This thread's target is thioredoxin, from Clostridia.

Target sequence: MLEVHKDNFEAEVLGASGLVVVDFWSPNCEKCLALMPDMEALEGKYQGQVKFAKLNIQGNRRLALSLGVRGLPAMGFFKGGQKVALLTPEEVSPEAVEAKIRELL

Starting nanobody, numbered sequentially along the chain: QVQLVESGGGLVQAGGSLRLSCAASGNISSKLIAGWYRQTPGSQRELVATILRARGLWAGNTNYVDSVKGRFTISGDNAKNTVYLQMSSLKPEDTAVYYCNLVKFVSGTDDDYDYWGQGTQVTVSS

Backbone model:
């Protein structure tokens, strides 16, 4: 899963030509770490249709905040350079992420 | 290296509208977050709205505090290096000093650099 940060976010996420899913995480977030295998499985399932990236909020707090991320784990959905959805910590699950992908494809 | 000048504040009756402007001088072509914050006496400065600048444009990736959603709009004019806050349906509780903010990203740290204006007073009478 591609690592993005404030220096490459524009090119890799906002500049991408399709749906991008961004996994907002940190090393201190046990739920984030537990979800990572499921997100990697979804990346494999939607290879060629959906671009997956992960953003460590450590070192990128102001970017994450500007995108509406208030807590972890969070999943952002980007299309055409715009955030089109955000799943909050209370909403995030592998099933919710896949349902959102199918809605936005 | 960046100076921010706010304008557009004033006295307005409840239900009214104001448009705040923030003119930036200096080079702001780097990746930046623009924002509006507000503060009442005795309180901490509170975020109101942000907009992400990308590819030299205010690209419409915005975020708002819940209390202003649907009433306030942050936008930018790239040709004028200016950021706006359109305030509608104003309430007495919106009375505050409003501050313009720009954020310059600093690689490898959470200590991104903040630029602040001097602030403009908004007073909403009932």
């Amino acid at each position: 899963m591609l690592e993005v940060h404030k220096d490459n976010f524009e090119a890799e996420v906002l500049g991408a030509s399709g749906l991008v899913v961004v996994d907002f995480w940190s090393p201190n977030c046990e739920k984030c770490l537990a979800l990572m295998p499921d997100m990697e499985a979804l990346e494999g399932k939607y290879q060629g249709q959906v671009k997956f990236a992960k953003l460590n909020i450590q070192g990128n707090r102001r970017l994450a905040l500007s995108l509406g991320v208030r807590g972890l784990p969070a999943m952002g959905f980007f299309k055409g350079g715009q955030k089109v959805a955000l799943l909050t910590p209370e909403e995030v699950s592998p099933e919710a992420v896949e349902a959102k992908i199918r809605e936005l494809l | 290296q960046v100076q921010l000048v706010e304008s557009g504040g004033g006295l307005v009756q409840a239900g009214g509208s104001l448009r705040l402007s923030c003119a930036a001088s200096g080079n702001i072509s780097s990746k930046l977050i623009a924002g509006w914050y507000r503060q009442t006496p005795g309180s901490q400065r509170e975020l109101v709205a942000t907009i992400l600048r990308a590819r030299g444009l205010w690209a419409g990736n915005t975020n708002y505090v819940d209390s202003v959603k649907g009433r306030f709009t942050i936008s930018g004019d790239n040709a004028k290096n200016t950021v706006y806050l359109q305030m509608s349906s104003l309430k007495p509780e919106d009375t505050a000093v409003y501050y313009c903010n720009l954020v310059k990203f600093v690689s490898g740290t959470d200590d991104d650099y903040d630029y602040w204006g001097q602030g403009t007073q908004v007073t909403v009478s009932s």

Everything below, structures and outcomes alike, is computed: the complexes are predicted, the effects are judged at their modelled interfaces, and nothing has been measured.

## Trial 1: A54F

Annotation for A54F: predicted affinity-enhancing, by a clear margin. Position 54 is in CDR2. The original Ala54 packs only against the target's Glu10, while Phe54 keeps that contact and adds Leu14, Gly15 and Gly81. Nearby, the binder's Thr50 now packs on Ser66 and Asn61 on Gln82, though Arg55 no longer packs on Glu10. The likely reason is size: a large aromatic ring can cover a surface that a methyl group cannot. Phe54 is carried forward into the reference.

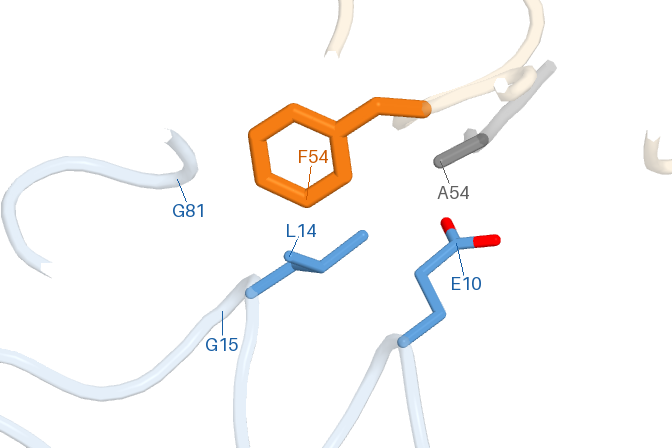
Close-up of A54F, with the old side chain in gray, the new one in orange and the target's Glu10, Leu14, Gly15 and Gly81 in blue. The close-ups each come from a single predicted structure, whose polar contacts are dashed; some don't hold up in repeat predictions, and the text doesn't count them.

## Trial 2: L52H + V103F

Engineered into the reference, the L52H + V103F pair is predicted to loosen binding to the target severely. In the reference, Leu52 (CDR2) packs on the target's Leu63 and Leu67, and Val103 (CDR3) packs on Arg62. Neither replacement is placed reliably by the model, so there are no new contacts to interpret. Histidine is more polar than leucine, which probably suits a leucine-lined patch less well, but the pair can't be separated. The reference keeps Leu52 and Val103.

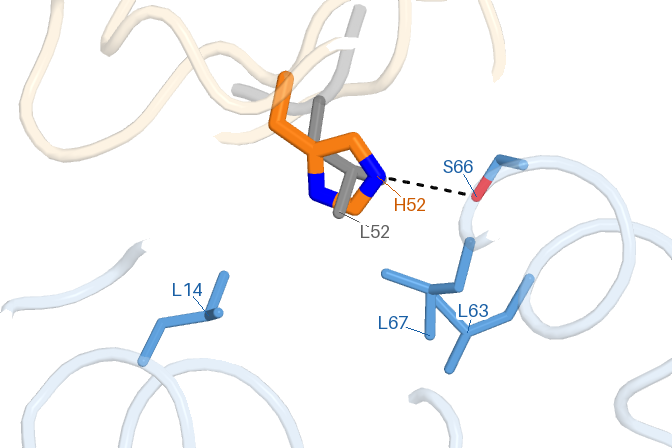
Close-up of L52H, with the target's Leu14, Leu63, Ser66 and Leu67.

## Trial 3: V103D

As a result of V103D, predicted affinity decreases sharply. Val103, in CDR3, packs on the target's Arg62. Asp103 forms a salt bridge with that same arginine, which looks like a good trade on paper. Elsewhere, though, the backbone hydrogen bond from the binder's Val106 to Lys6 disappears. One inference is that burying a charged group here costs more than the salt bridge returns. Val103 stays.

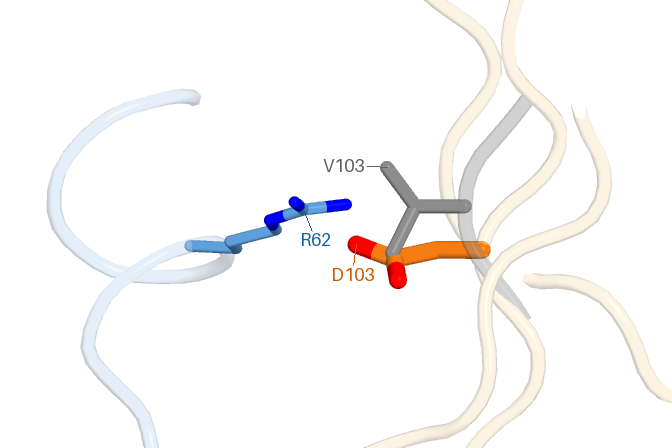
Close-up of V103D, with the target's Arg62.

## Trial 4: T50G + V106E

Annotation for T50G + V106E: predicted strongly affinity-reducing. Thr50 (CDR2) uses its side chain to hydrogen-bond the backbone of the target's Ser66, and also packs there. Gly50 has no side chain to do either, and it makes no lasting contact. In CDR3, Val106 gives up its backbone hydrogen bond to Lys6, and Glu106 has only a marginal contact with that lysine. The binder's Asn63 gains packing on Leu67 and Gly68 but loses its hydrogen bond to the backbone of Leu65. Lost hydrogen bonding plausibly explains the drop, though not which mutation matters more. Neither is kept.

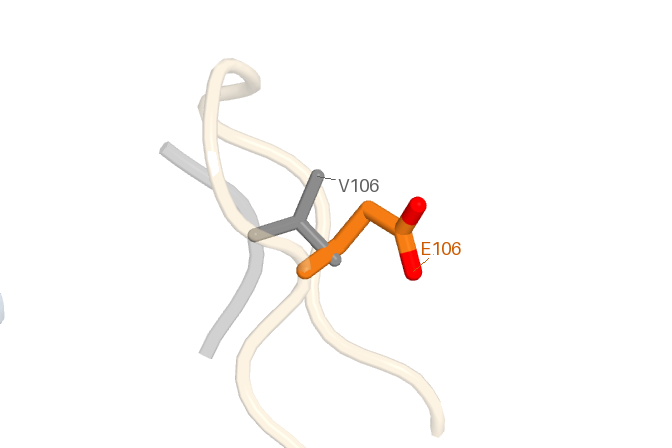
Close-up of V106E, where no target residue is close enough to be drawn.

## Trial 5: N101R + F105L

Engineered into the reference, N101R + F105L is predicted to loosen binding to the target by a large amount. Both positions are in CDR3. Asn101 hydrogen-bonds the target's Arg62, and Phe105 packs on Lys6 and Leu63. The model doesn't settle on a dependable position for either new side chain, so the contacts can't explain the result. One plausible factor is charge, since Arg101 would put a second positive group near Arg62. The reference is unchanged.

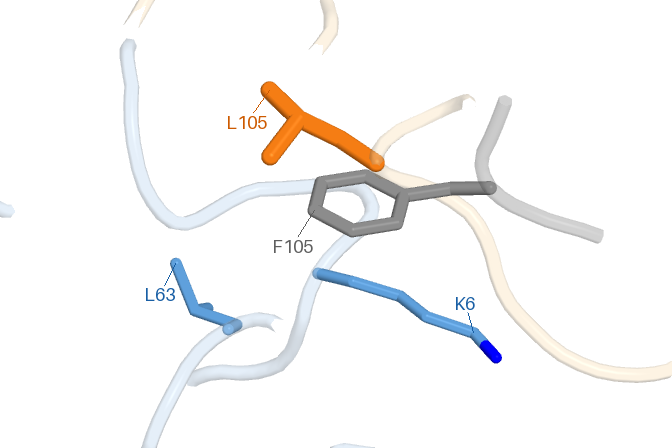
Close-up of F105L, with the variant laid onto the earlier design's pose and the target's Lys6 and Leu63 drawn.

## Trial 6: I33F

As a result of I33F, predicted affinity decreases markedly. Ile33, in CDR1, packs on the target's Arg62 and Ser66, and Phe33 packs on the same two residues. The differences are elsewhere: Ala59 of the binder gains a backbone hydrogen bond to Gln82, while Phe54 loses its packing on Gly15 and Asn63 its hydrogen bond to the backbone of Leu65. The larger ring may be too bulky for this spot and disturb its neighbors. Ile33 remains in the reference.

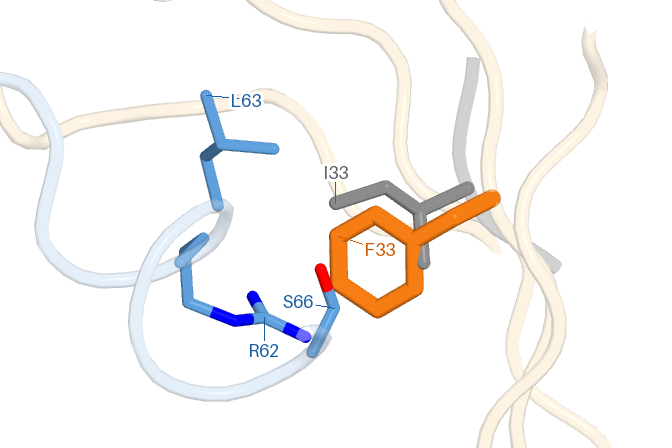
Close-up of I33F, with the target's Arg62, Leu63 and Ser66.

## Trial 7: F54I + F105G

Annotation for F54I + F105G: predicted strongly affinity-reducing. Phe54 (CDR2) packs on the target's Glu10, Leu14, Gly15 and Gly81, whereas Ile54 makes only weak contact with Glu10, Leu14, Gly81 and Gln82. Phe105 (CDR3) packs on Lys6 and Leu63, whereas Gly105 has just a slight contact with Lys6. Two aromatic rings go at once, and the lost packing surface is the probable cause, with the shares unknown. Both phenylalanines stay.

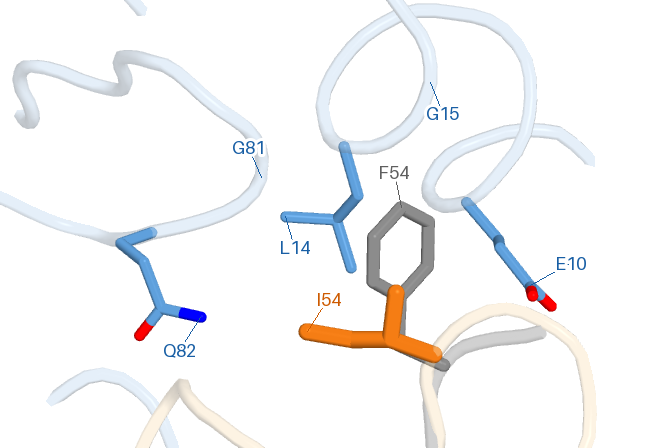
Close-up of F54I, with the target's Glu10, Leu14, Gly15, Gly81 and Gln82.

## Trial 8: I33A

Engineered into the reference, the I33A mutation is predicted to loosen binding to the target, clearly but less drastically than I33F. Ile33 packs on the target's Arg62 and Ser66, and Ala33 keeps only a faint contact with Ser66. The binder picks up hydrogen bonds from Lys31 to the backbone of Asp7, from the backbone of Ala59 to Gln82, and from Asn63 to the backbone of Ser66. It loses Asn63's bond to the backbone of Leu65, Leu52's packing on Leu63 and Phe54's on Gly15. Alanine is probably too small to fill the space. Ile33 stays.

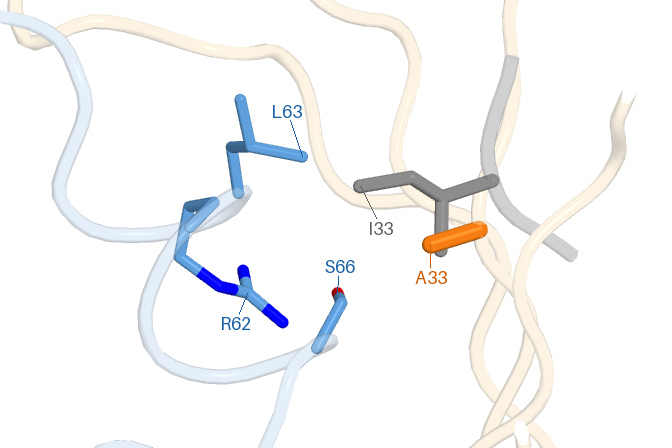
Close-up of I33A, with the target's Arg62, Leu63 and Ser66.

## Trial 9: F105I + D112S

As a result of F105I + D112S, predicted affinity decreases heavily. In CDR3, Phe105 packs on the target's Lys6 and Leu63, but Ile105 packs on Lys6 alone. Asp112 forms a salt bridge with Lys6 and packs on Arg62, while Ser112 holds no lasting contact. Val106's backbone bond to Lys6 and Asp110's bond to the backbone of Gly59 are lost too. Serine has no charge to offer Lys6, a likely contributor, though the pair leaves the blame shared. The reference doesn't change.

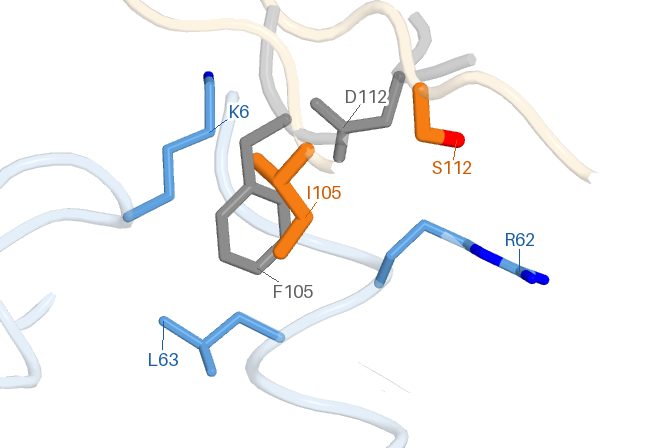
Close-up of F105I + D112S, with the target's Lys6, Arg62 and Leu63.

## Trial 10: D110G + D112P

Annotation for D110G + D112P: predicted strongly affinity-reducing. Asp110 (CDR3) hydrogen-bonds the backbone of the target's Gly59 and packs there, whereas Gly110 has a backbone hydrogen bond to Lys6 instead. Asp112 loses its salt bridge with Lys6, and Pro112 has only a trace of contact with Arg62. Also gone are Ile33's packing on Arg62, Val106's backbone bond to Lys6 and Ser107's bond to Asp7. Removing two negative charges beside a basic surface is the probable problem. Both aspartates are retained.

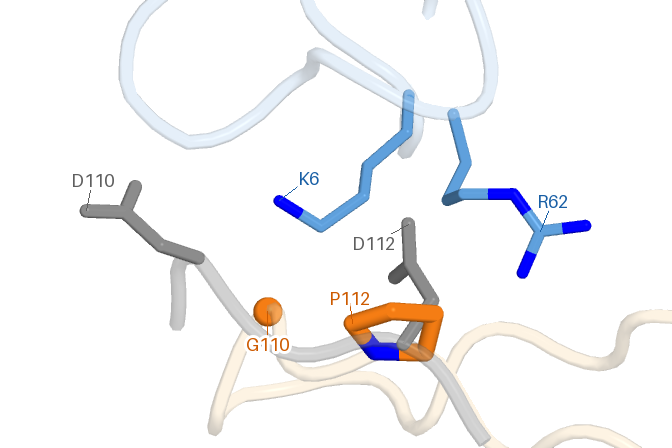
Close-up of D110G + D112P, with the old binder laid onto the new pose and the target's Lys6 and Arg62 drawn.

## Trial 11: D112Y

Engineered into the reference, the D112Y mutation is predicted to loosen binding to the target greatly. Tyr112 still packs on the target's Arg62, as Asp112 does, but the salt bridge with Lys6 is gone. Asn63 gains packing on Gly68 and Gly108 a backbone hydrogen bond to Asp7, while Val106 loses its backbone bond to Lys6 and Asp110 its bond to the backbone of Gly59. With only one mutation present, the missing negative charge is the natural suspect. Asp112 stays.

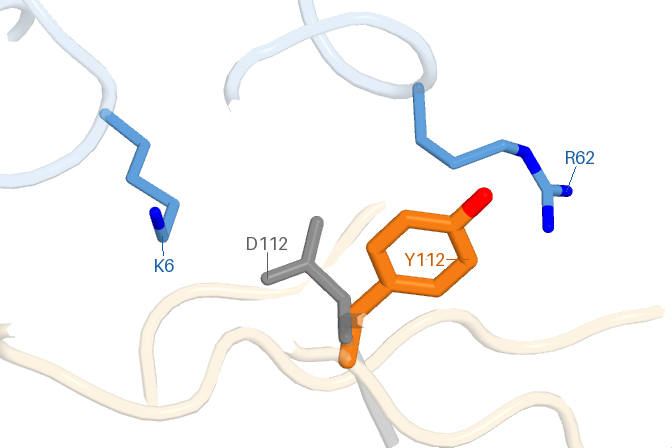
Close-up of D112Y, with the target's Lys6 and Arg62.

## Trial 12: F105W

As a result of F105W, predicted affinity decreases, plainly though not drastically. Phe105 packs on the target's Lys6 and Leu63. Trp105 keeps both contacts, adds packing on Arg62 and hydrogen-bonds the backbone of Lys6, and Asn63 also gains packing on Gly68. The contact list improves while the prediction worsens, so contacts don't explain this one. The extra bulk of tryptophan may carry a cost they don't show. Phe105 stays.

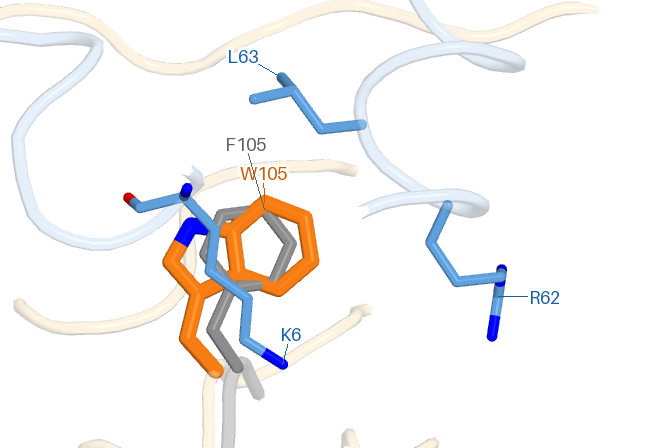
Close-up of F105W, with the target's Lys6, Arg62 and Leu63.

## Trial 13: F105Y + D112N

Annotation for F105Y + D112N: predicted strongly affinity-reducing. Tyr105 packs on the target's Lys6 but not on Leu63, as Phe105 does. Asn112 has only slight contact with Lys6 and Arg62, and the salt bridge is lost. The binder gains Lys31's bond to the backbone of Asp7, Ile33's packing on Leu63 and Gly108's backbone bond to Asp7. It loses Leu52's packing on Leu67 and Asp110's bond to the backbone of Gly59. Asparagine resembles aspartate in size but lacks its charge, which probably matters beside Lys6. Neither mutation is kept.

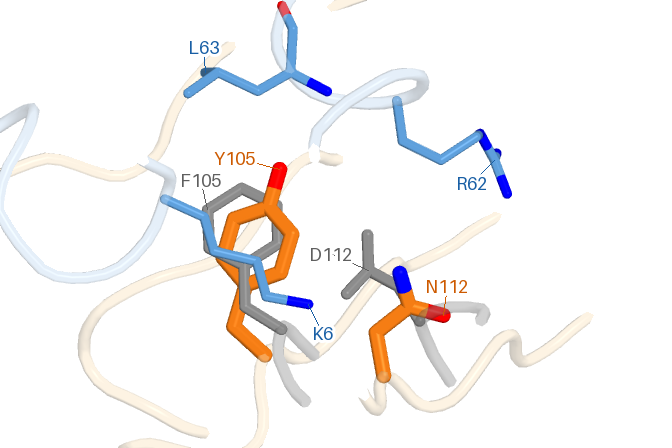
Close-up of F105Y + D112N, with the target's Lys6, Arg62 and Leu63.

## Trial 14: V103Q

Engineered into the reference, the V103Q mutation is predicted to loosen binding to the target by a wide margin. Gln103 still packs on the target's Arg62 and adds a hydrogen bond to it. Meanwhile Tyr37 loses its own bond to Arg62, Leu52 its packing on Leu67 and Phe54 its packing on Gly15; Asn63 gains packing on Gly68. As with V103D, a polar group here may cost more than its new bond repays. Val103 stays.

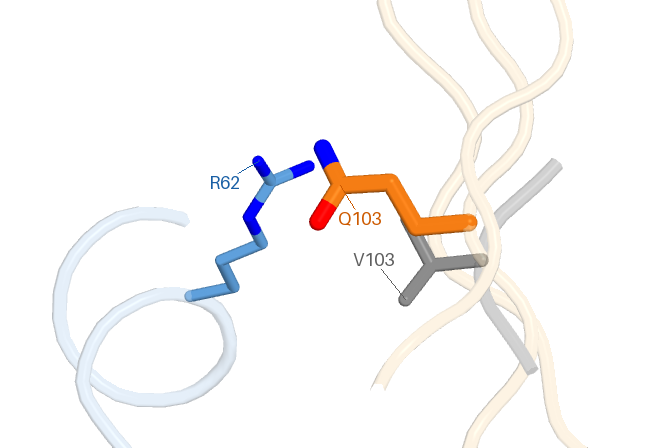
Close-up of V103Q, with the target's Arg62.

## Trial 15: V103T + D112Y

As a result of V103T + D112Y, predicted affinity decreases severely. Thr103 packs on the target's Arg62 and hydrogen-bonds it. Tyr112 has no persistent contact, so Asp112's salt bridge with Lys6 and packing on Arg62 are both lost, as is Val106's backbone bond to Lys6. The lost charge at 112 is a likely factor, since D112Y also does badly alone; the share due to V103T is unknown. The reference stands.

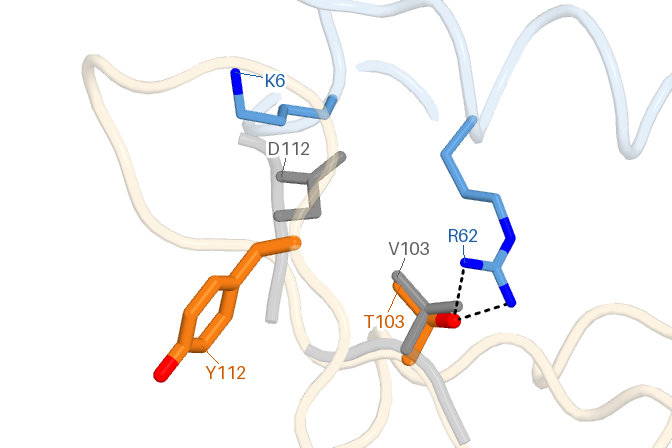
Close-up of V103T + D112Y, with the target's Lys6 and Arg62.

## Trial 16: K31M + R53K

Annotation for K31M + R53K: predicted affinity-enhancing, by a clear margin. Neither position does much at the interface. Residue 31 (CDR1) has no steady target contact as lysine or methionine, and residue 53 (CDR2) only grazes Glu10 as arginine or lysine. Elsewhere, the binder's Asp66 gains a salt bridge with Arg70, and Leu52 loses its packing on Leu67. The contacts at the mutated positions don't explain the gain, and the pair can't be split. Both mutations join Phe54 in the reference.

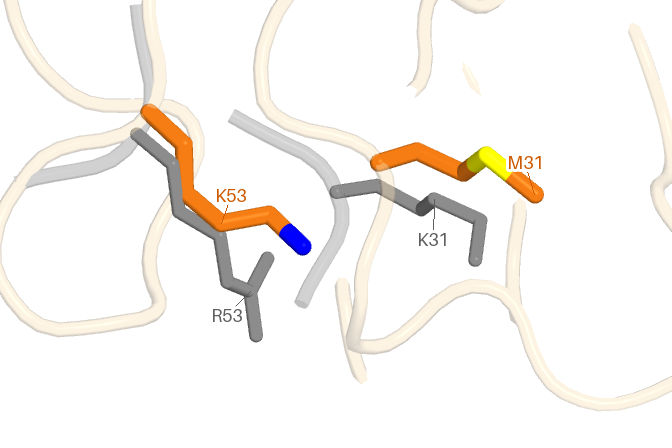
Close-up of K31M + R53K, where no target residue is close enough to be drawn.

## Trial 17: R55S

Engineered into the reference, the R55S mutation is predicted to loosen binding to the target, by a plain margin. Arg55, in CDR2, makes a backbone hydrogen bond to the target's Glu10, and Ser55 makes the same one. The listed contacts therefore don't account for the loss. Arginine's positive charge near an acidic residue may help without registering as a contact. Arg55 stays.

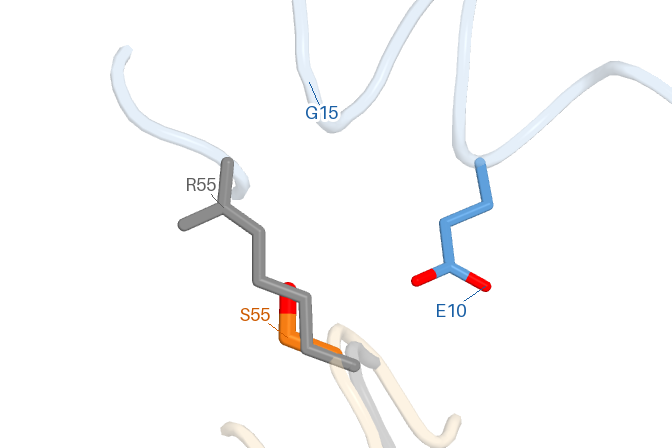
Close-up of R55S, with the target's Glu10 and Gly15.

## Where the reference ends up

The best design overall is the one from trial 16, carrying A54F + K31M + R53K, and it is predicted to be far better than the start.

Final sequence: QVQLVESGGGLVQAGGSLRLSCAASGNISSMLIAGWYRQTPGSQRELVATILKFRGLWAGNTNYVDSVKGRFTISGDNAKNTVYLQMSSLKPEDTAVYYCNLVKFVSGTDDDYDYWGQGTQVTVSS

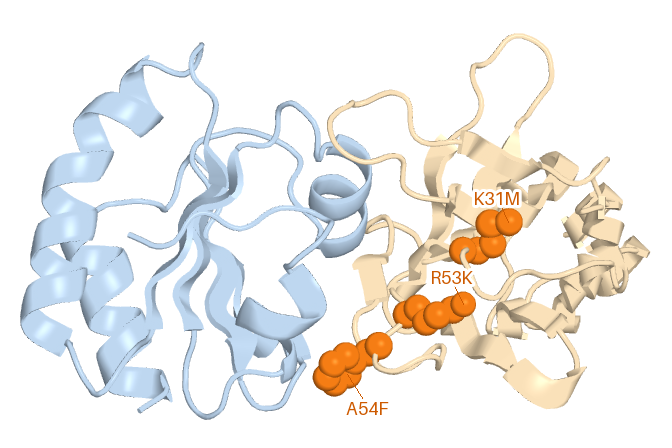
The whole final complex, with the target in pale blue, the binder in pale orange and the side chains that differ from the start as orange spheres.

## What this target wants from a binder

At 54, the predictions favor a large aromatic side chain over Glu10, Leu14, Gly15 and Gly81. Phe beats Ala there, while Ile was only tried alongside F105G.

At 33, they favor Ile against Arg62 and Ser66, since Phe and Ala each do worse alone. At 103, they favor keeping Val. Asp and Gln both fail alone despite bonding Arg62; Thr and Phe were tried only in losing pairs.

At 112, they favor the negative charge that pairs with Lys6. Tyr fails alone, and Ser, Pro and Asn fail in company. Asp110 and Asp114 also face arginines in the final model, but 110 was changed only in a pair and 114 never.

At 105, Phe is the safest choice: Trp is worse alone, and Leu, Ile, Tyr and Gly appear only in losing pairs. At 55, Arg is favored over Ser. Thr50, Leu52, Asn101 and Val106 look worth keeping, with the same doubt about pairs.

What to avoid, then, is polar groups at 103, loss of charge at 112, and judging a mutation by its new contacts alone.